# Substitutions in a minibinder against a DUF4105 domain-containing protein

Target, a DUF4105 domain-containing protein from Prevotellaceae: MKKIKYILFALLLTAATGASAKRIQPAHVYMFGFSASFQDSIIYITDIQDVRGAWMDSKTKFLEGRDHYSYQLKEYFADSLQLQQRVCMTFFATSKKKAERKKEKLLSKYIDKKKKLIYDIRRVSIQDFKFEPVNMSPEQ

Starting binder: GPNYNFSPEEIEALEILLMLYFDYGMDADELRAFIKAVKDPKKRRILRRALRLVIRNGFIEGDPDAGDDDD

Modelled complex:
Amino acid sequence: MKKIKYILFALLLTAATGASAKRIQPAHVYMFGFSASFQDSIIYITDIQDVRGAWMDSKTKFLEGRDHYSYQLKEYFADSLQLQQRVCMTFFATSKKKAERKKEKLLSKYIDKKKKLIYDIRRVSIQDFKFEPVNMSPEQ
Amino acid sequence: GPNYNFSPEEIEALEILLMLYFDYGMDADELRAFIKAVKDPKKRRILRRALRLVIRNGFIEGDPDAGDDDD
């Protein structure tokens, strides 16, 4: 419950702050992609990738252009695998260990053999799909 | 499974809810509270439907019927 007030506030501030918000560029942003569909039982998950040149909001610590990274993955499925309508998400952390913990936590929800639904977990290697940093250089 | 055709707004709502659940650790009750705080009633309705879908399809833990539509 306490986290929801911070999350709602951060979302409202992001929508309201406009183009002058300050951005930082961490030395590393470790990203991985996740994709599911309501039309099959396949979960795709990428390798964790060290994305150099990514930007974050200095106040909220949100990944700038997170929707653009998710769109890169969505385009990969559409263009390379002819899979439309996939829900795609990008996860990130500024430390590799935190990114690894996020990936393991996510996978544990879909590997649980006690659930009635059985998911086919497929890896997308960095050789098949690579995130490209979204340029969010300070506005002119 | 069934062949869904989602609008861009519906796909965005699905992605927001899954991100809040997996990245920010919100449970289904917290997601319902988040949705109630959204000011745009059209967005609230889309988010409520999206929440039911992700719960019914097993992507999020919860009771898909636990909230009324009170838009």

All structures and changes in binding described here are computed predictions, unconfirmed by measurement.

## E15R and D23L

In the binder's first helix, E15 forms a salt bridge with target K74, and D23 with target R66 and K102. What do E15R and D23L do together?

Result: Predicted binding is reduced, and the starting design stays. The variant cannot be placed reliably on the target. Losing both acids opposite basic residues is a likely cause.

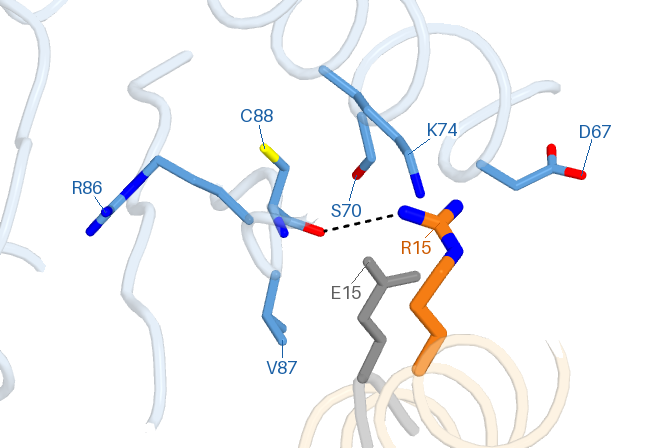
E15R, with the old side chain gray, the new one orange, and target residues including K74, V87 and C88 blue. The close-ups each come from a single predicted structure, whose polar contacts are dashed; the description keeps to bonds found in a majority of the models.

## F59W

Binder loop residue F59 rests against target A36, F38 and Y110. How does F59W fare?

Result: Predicted binding is much stronger, making this the best design so far. W59 adds target S37 and V87, and the binder shifts, gaining contacts that include a salt bridge from its E30 to target K5. The indole may fit this site better than a phenyl ring.

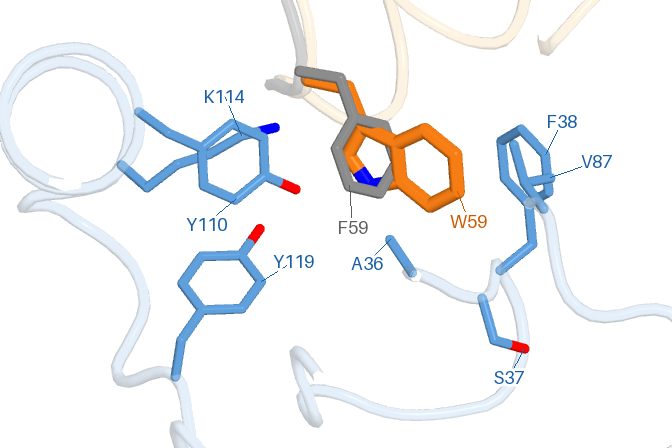
F59W beside target A36, S37, F38, V87 and Y110.

## F6I

In the binder's opening loop, F6 touches target F38, and its backbone hydrogen-bonds to target Q85. What follows from F6I?

Result: The variant is predicted to bind far more weakly and is set aside. I6 keeps both interactions, so the contacts do not explain the loss. Perhaps a flat ring suits target F38 better than a branched chain.

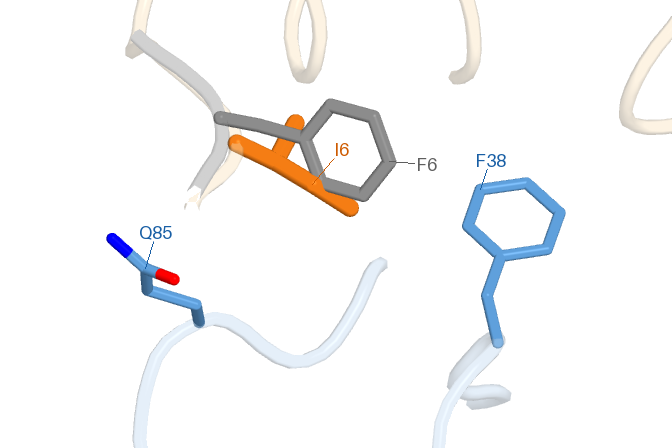
F6I beside target F38 and Q85.

## F6N and D23W

Binder F6 lies against target F38, while binder D23 pairs with target R66 and K102. What happens with F6N and D23W?

Result: The pair is computed to be highly unfavorable and is dropped. No dependable binding arrangement emerges. The lost aromatic contact, the lost charge or the added bulk could each contribute.

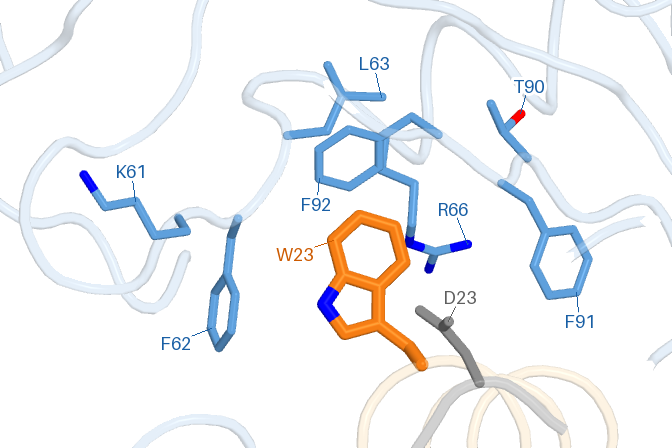
D23W near target F62, R66 and F91.

## F22L and W59M

First-helix F22 contacts target F91, L106 and Y110, and binder W59 spans target A36, S37, F38, V87 and Y110. What is the effect of F22L with W59M?

Result: Predicted binding is improved, and both substitutions carry forward. L22 also reaches target F34 and K109. M59 retains target A36, S37 and F38, and its backbone hydrogen-bonds to target Y110. Leucine may settle better into its hydrophobic pocket, though neither substitution can be credited alone.

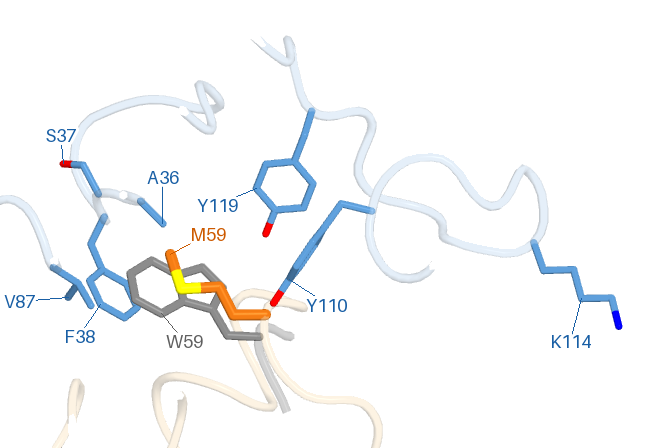
W59M beside target A36, S37, F38 and Y110.

## I11Y and L22H

First-helix I11 only grazes target K74 and Q85, whereas binder L22 sits among target F34, F91, L106, K109 and Y110. How do I11Y and L22H compare?

Result: Predicted binding is much weaker, and neither is kept. Y11 hydrogen-bonds to target Q85, and H22 to target Y110 while losing target F34. New hydrogen bonds may not repay the cost of accommodating bulk or burying polar groups.

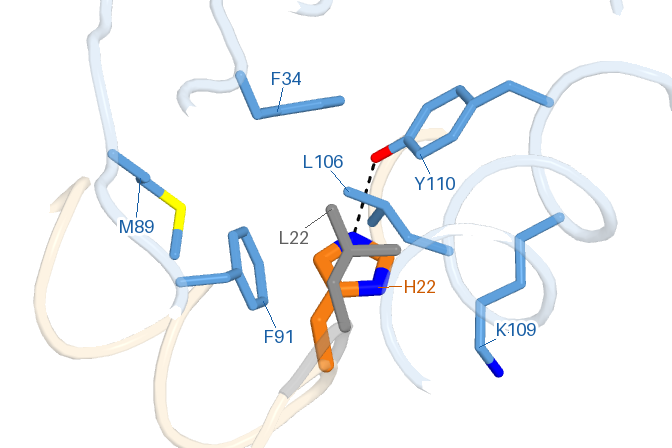
L22H among target F34, F91, L106 and Y110.

## L22V and L53F

Binder L22 occupies the pocket around target F91, and third-helix L53 touches target F38. What comes of L22V with L53F?

Result: The combination is predicted to be severely damaging and is discarded. Its position on the target is uncertain. Valine may be too short for the pocket, or phenylalanine may crowd target F38.

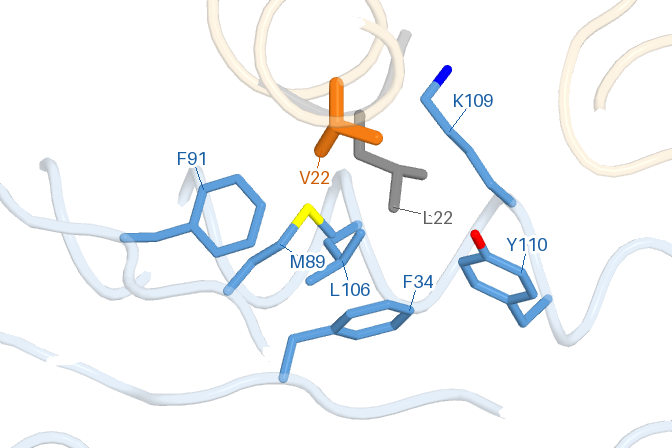
L22V among target F34, F91, L106 and Y110.

## N57K and M59W

Third-helix N57 touches target F38 and hydrogen-bonds to target Y119, while binder M59 meets target A36, S37 and F38. What do N57K and M59W change?

Result: The variant is predicted to bind more tightly and becomes the best design so far. K57 trades a side-chain hydrogen bond with target Y119 for one with the backbone of target D40. W59 adds target V87 and Y119. The longer reach of either residue could account for the gain.

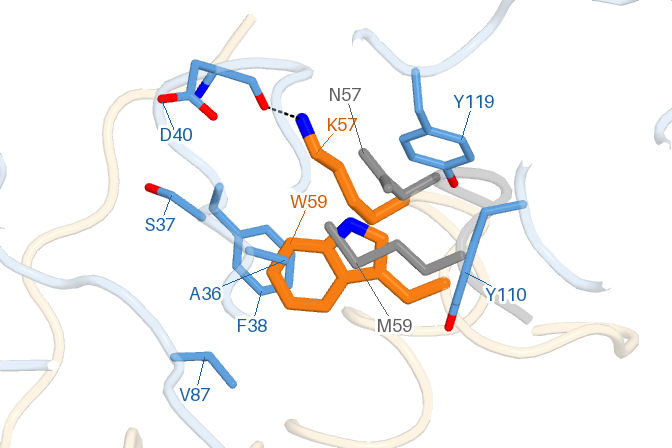
N57K and M59W beside target F38, D40, V87 and Y119.

## L22H

Binder L22 still contacts target F34, F91, L106, K109 and Y110. What does L22H do alone?

Result: Predicted binding is about unchanged, and leucine stays. H22 loses target F34 but hydrogen-bonds to target Y110, possibly an even trade. This points to I11Y in the earlier pairing, although the surrounding design differs.

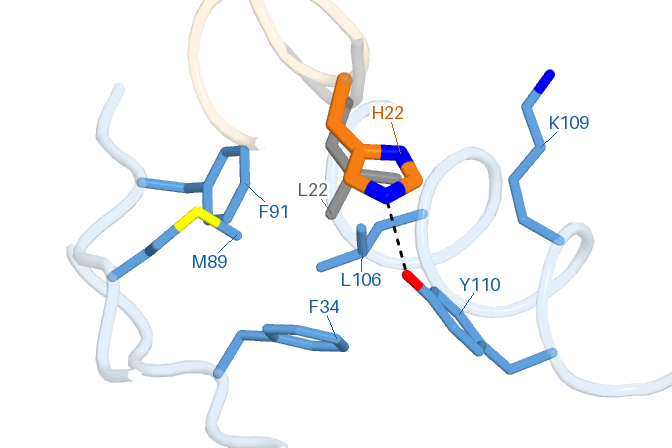
L22H beside target F34, F91 and Y110.

## I11S and D23Q

Binder I11 brushes target K74, Q85 and R86, and binder D23 bridges to target R66 and K102. How does a variant with I11S and D23Q perform?

Result: Predicted binding is greatly reduced, so both are dropped. Q23 touches target F91 without either salt bridge, S11 makes no lasting contact, and binder E15 loses its bridge to target K74. Lost charge pairing is a plausible cause.

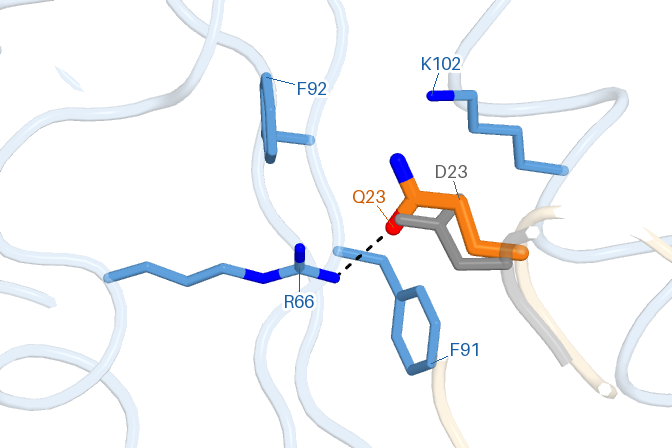
D23Q beside target R66, F91 and K102.

## L22H and D23E

Binder L22 and D23 both touch target F91, with the acid also engaging target R66 and K102. What about L22H with D23E?

Result: The pair is predicted to be tolerated, with no clear gain, and is not adopted. H22 again hydrogen-bonds to target Y110. E23 preserves both salt bridges, suggesting that charge matters more here than length.

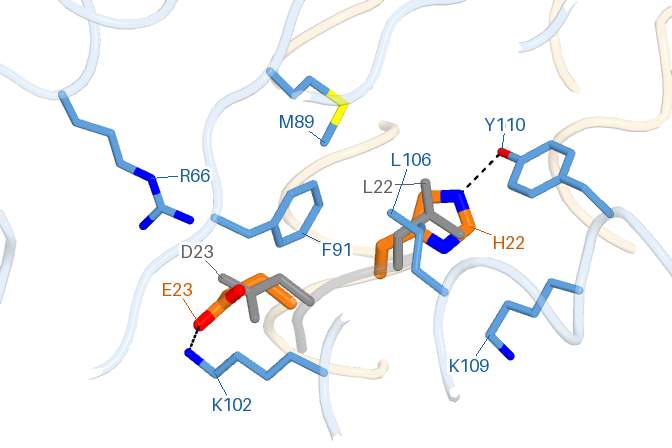
L22H and D23E with target R66, F91, K102 and Y110.

## L14Q and M26L

First-helix L14 lies against target F38 and V87, and binder loop residue M26 skims target K5 and F9. Where do L14Q and M26L lead?

Result: The pair is computed to be favorable and carries forward. Q14 keeps the same partners, L26 has no persistent contact, and binder V54 now meets target F38. The contacts offer little explanation and do not reveal which substitution helps.

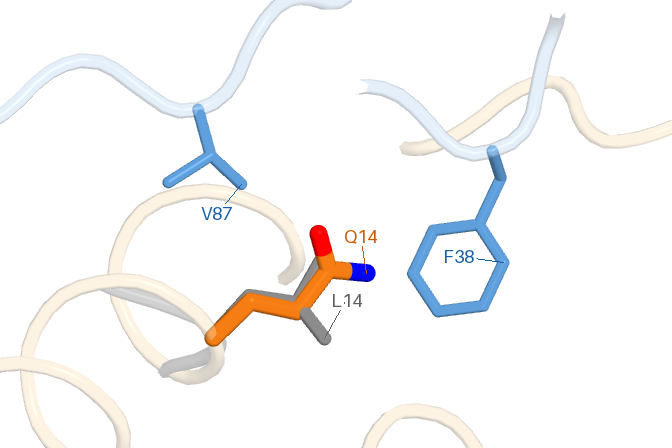
L14Q beside target F38 and V87.

## M19I and F34Y

First-helix M19 touches target R66 and M89, while the binder's own F34, in its second helix, has no stable target partner. What do M19I and F34Y do?

Result: Predicted binding is essentially unchanged, and neither is retained. I19 keeps target M89 but loses R66, and Y34 remains unengaged. The lost contact appears to contribute little.

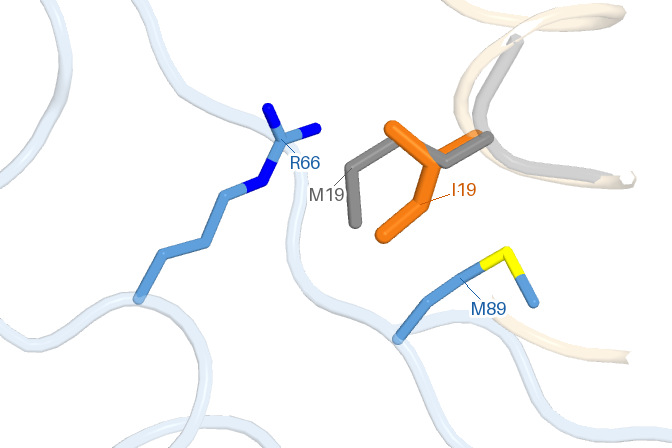
M19I beside target R66 and M89.

## Y24E and K57L

First-helix Y24 leans on target F62, and binder K57 engages target F38, D40 and Y119. What happens with Y24E and K57L?

Result: The variant is predicted to bind much more weakly and is set aside. No reliable complex is modelled. Glutamate removes an aromatic partner for target F62, and leucine's side chain cannot hydrogen-bond to target D40, so either may be responsible.

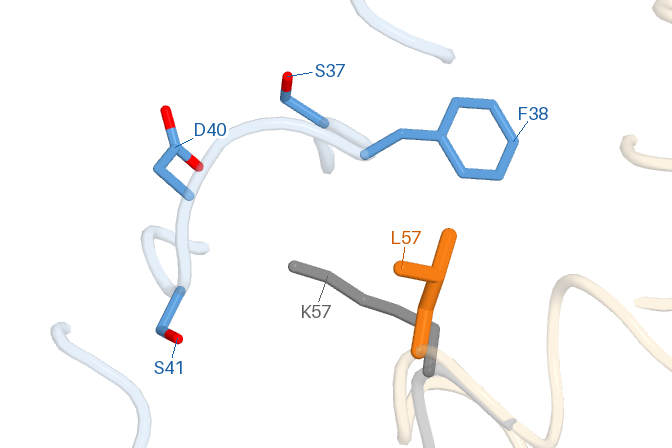
K57L near target S37, F38, D40 and S41.

## M19I

Binder M19 contacts target R66 and M89. How does M19I fare by itself?

Result: It is predicted to be tolerated, without benefit, so methionine stays. I19 touches only target M89, suggesting that this nonpolar contact is enough here.

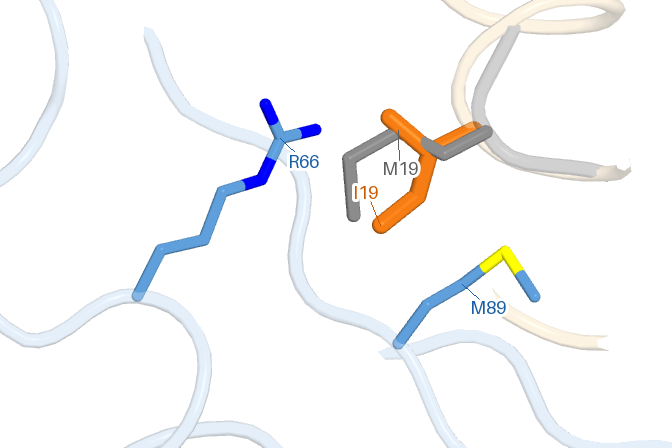
M19I with target R66 and M89.

## L22Y and W59F

Binder L22 reaches target F34 within its pocket, and binder W59 covers target A36, S37, F38, V87 and Y119. What is the effect of L22Y with W59F?

Result: Predicted binding is far weaker, and both are discarded. Y22 hydrogen-bonds to target Y110 but loses target F34. F59 loses target S37, V87 and the backbone hydrogen bond to Y110. Tyrosine may be too large, phenylalanine may fit less well, or both.

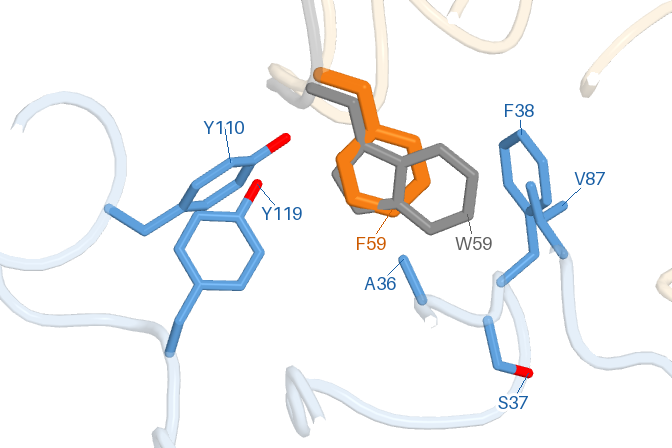
W59F beside target S37, F38, V87, Y110 and Y119.

## A33V

In the binder's second helix, A33 makes no consistent target contact. What does A33V do?

Result: Predicted binding is about unchanged, and alanine remains. V33 also finds no partner, which probably explains the indifference.

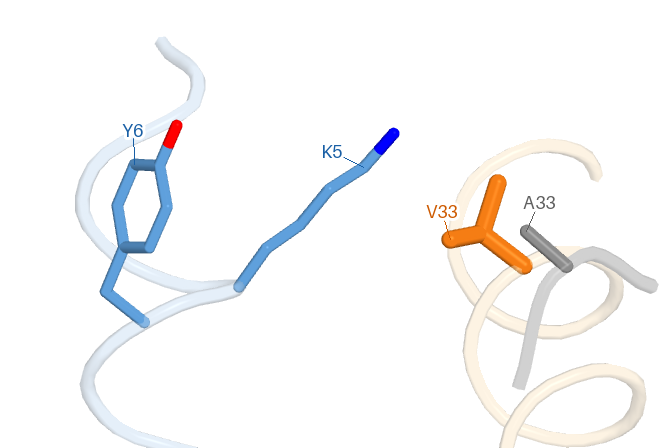
A33V with target K5 and Y6.

## Q14F and W59L

Binder Q14 and W59 both touch target F38 and V87. How do Q14F and W59L fare together?

Result: They are predicted to be tolerated, with no advantage, and are not kept. F14 retains both partners. L59 loses them but contacts target A36, Y110 and Y119, keeping its backbone hydrogen bond to Y110. Leucine may suffice, or F14 may compensate for it.

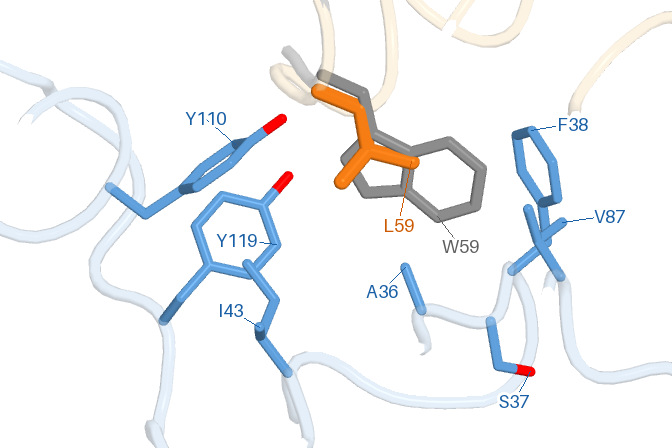
W59L beside target A36, F38, Y110 and Y119.

## G25Q and F34I

Neither G25, in a binder loop, nor the binder's F34 holds a lasting target contact. What follows from G25Q and F34I?

Result: Predicted binding is effectively unchanged, and neither is adopted. Q25 reaches target K105 and I34 reaches target L8, but these contacts seem too peripheral to matter.

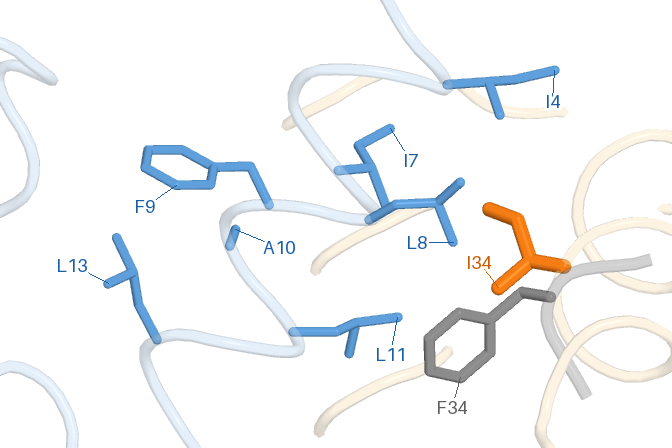
Binder F34I near target I7, L8 and L11.

## Which design ranks best overall?

The design carrying L14Q, F22L, M26L, N57K and F59W is predicted to bind far more tightly than the start, with a confidently modelled interface.

Final binder: GPNYNFSPEEIEAQEILLMLYLDYGLDADELRAFIKAVKDPKKRRILRRALRLVIRKGWIEGDPDAGDDDD

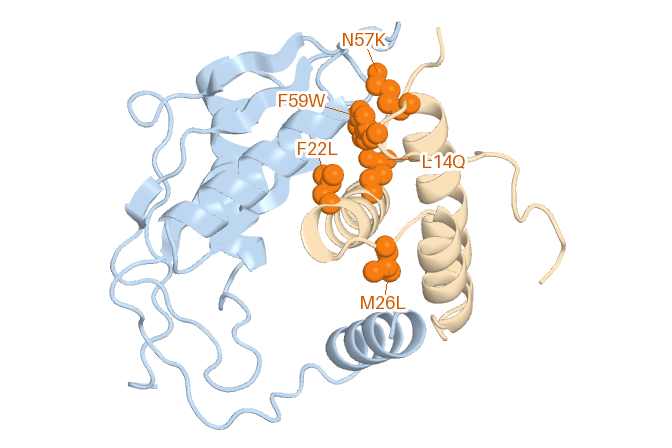
The final complex, with the target pale blue, the binder pale orange and side chains that differ from the start as orange spheres.

## What does this target want from a binder?

The predictions favor surrounding target F38 with binder Y4, F6, Q14, L53, V54, K57 and W59. Single substitutions support phenylalanine over isoleucine at binder position 6 and tryptophan over phenylalanine at 59, although methionine and leucine are accommodated at 59 in combinations. Lysine at 57, reaching the target's backbone, is supported only by paired substitutions.

Along the binder's first helix, the predictions favor a medium-sized leucine or histidine at 22 for the pocket around target F91 and Y110. They also favor acids facing the target's basic residues: glutamate at 15 for K74, and aspartate or glutamate at 23 for R66 and K102. Binder position 19 accepts methionine or isoleucine, and the tested changes at 25, 33 and 34 matter little.

They disfavor F6I and, on evidence from pairs alone, removing either acid, placing valine or tyrosine at 22, and the binder substitutions F6N, I11Y, I11S, Y24E, L53F and K57L.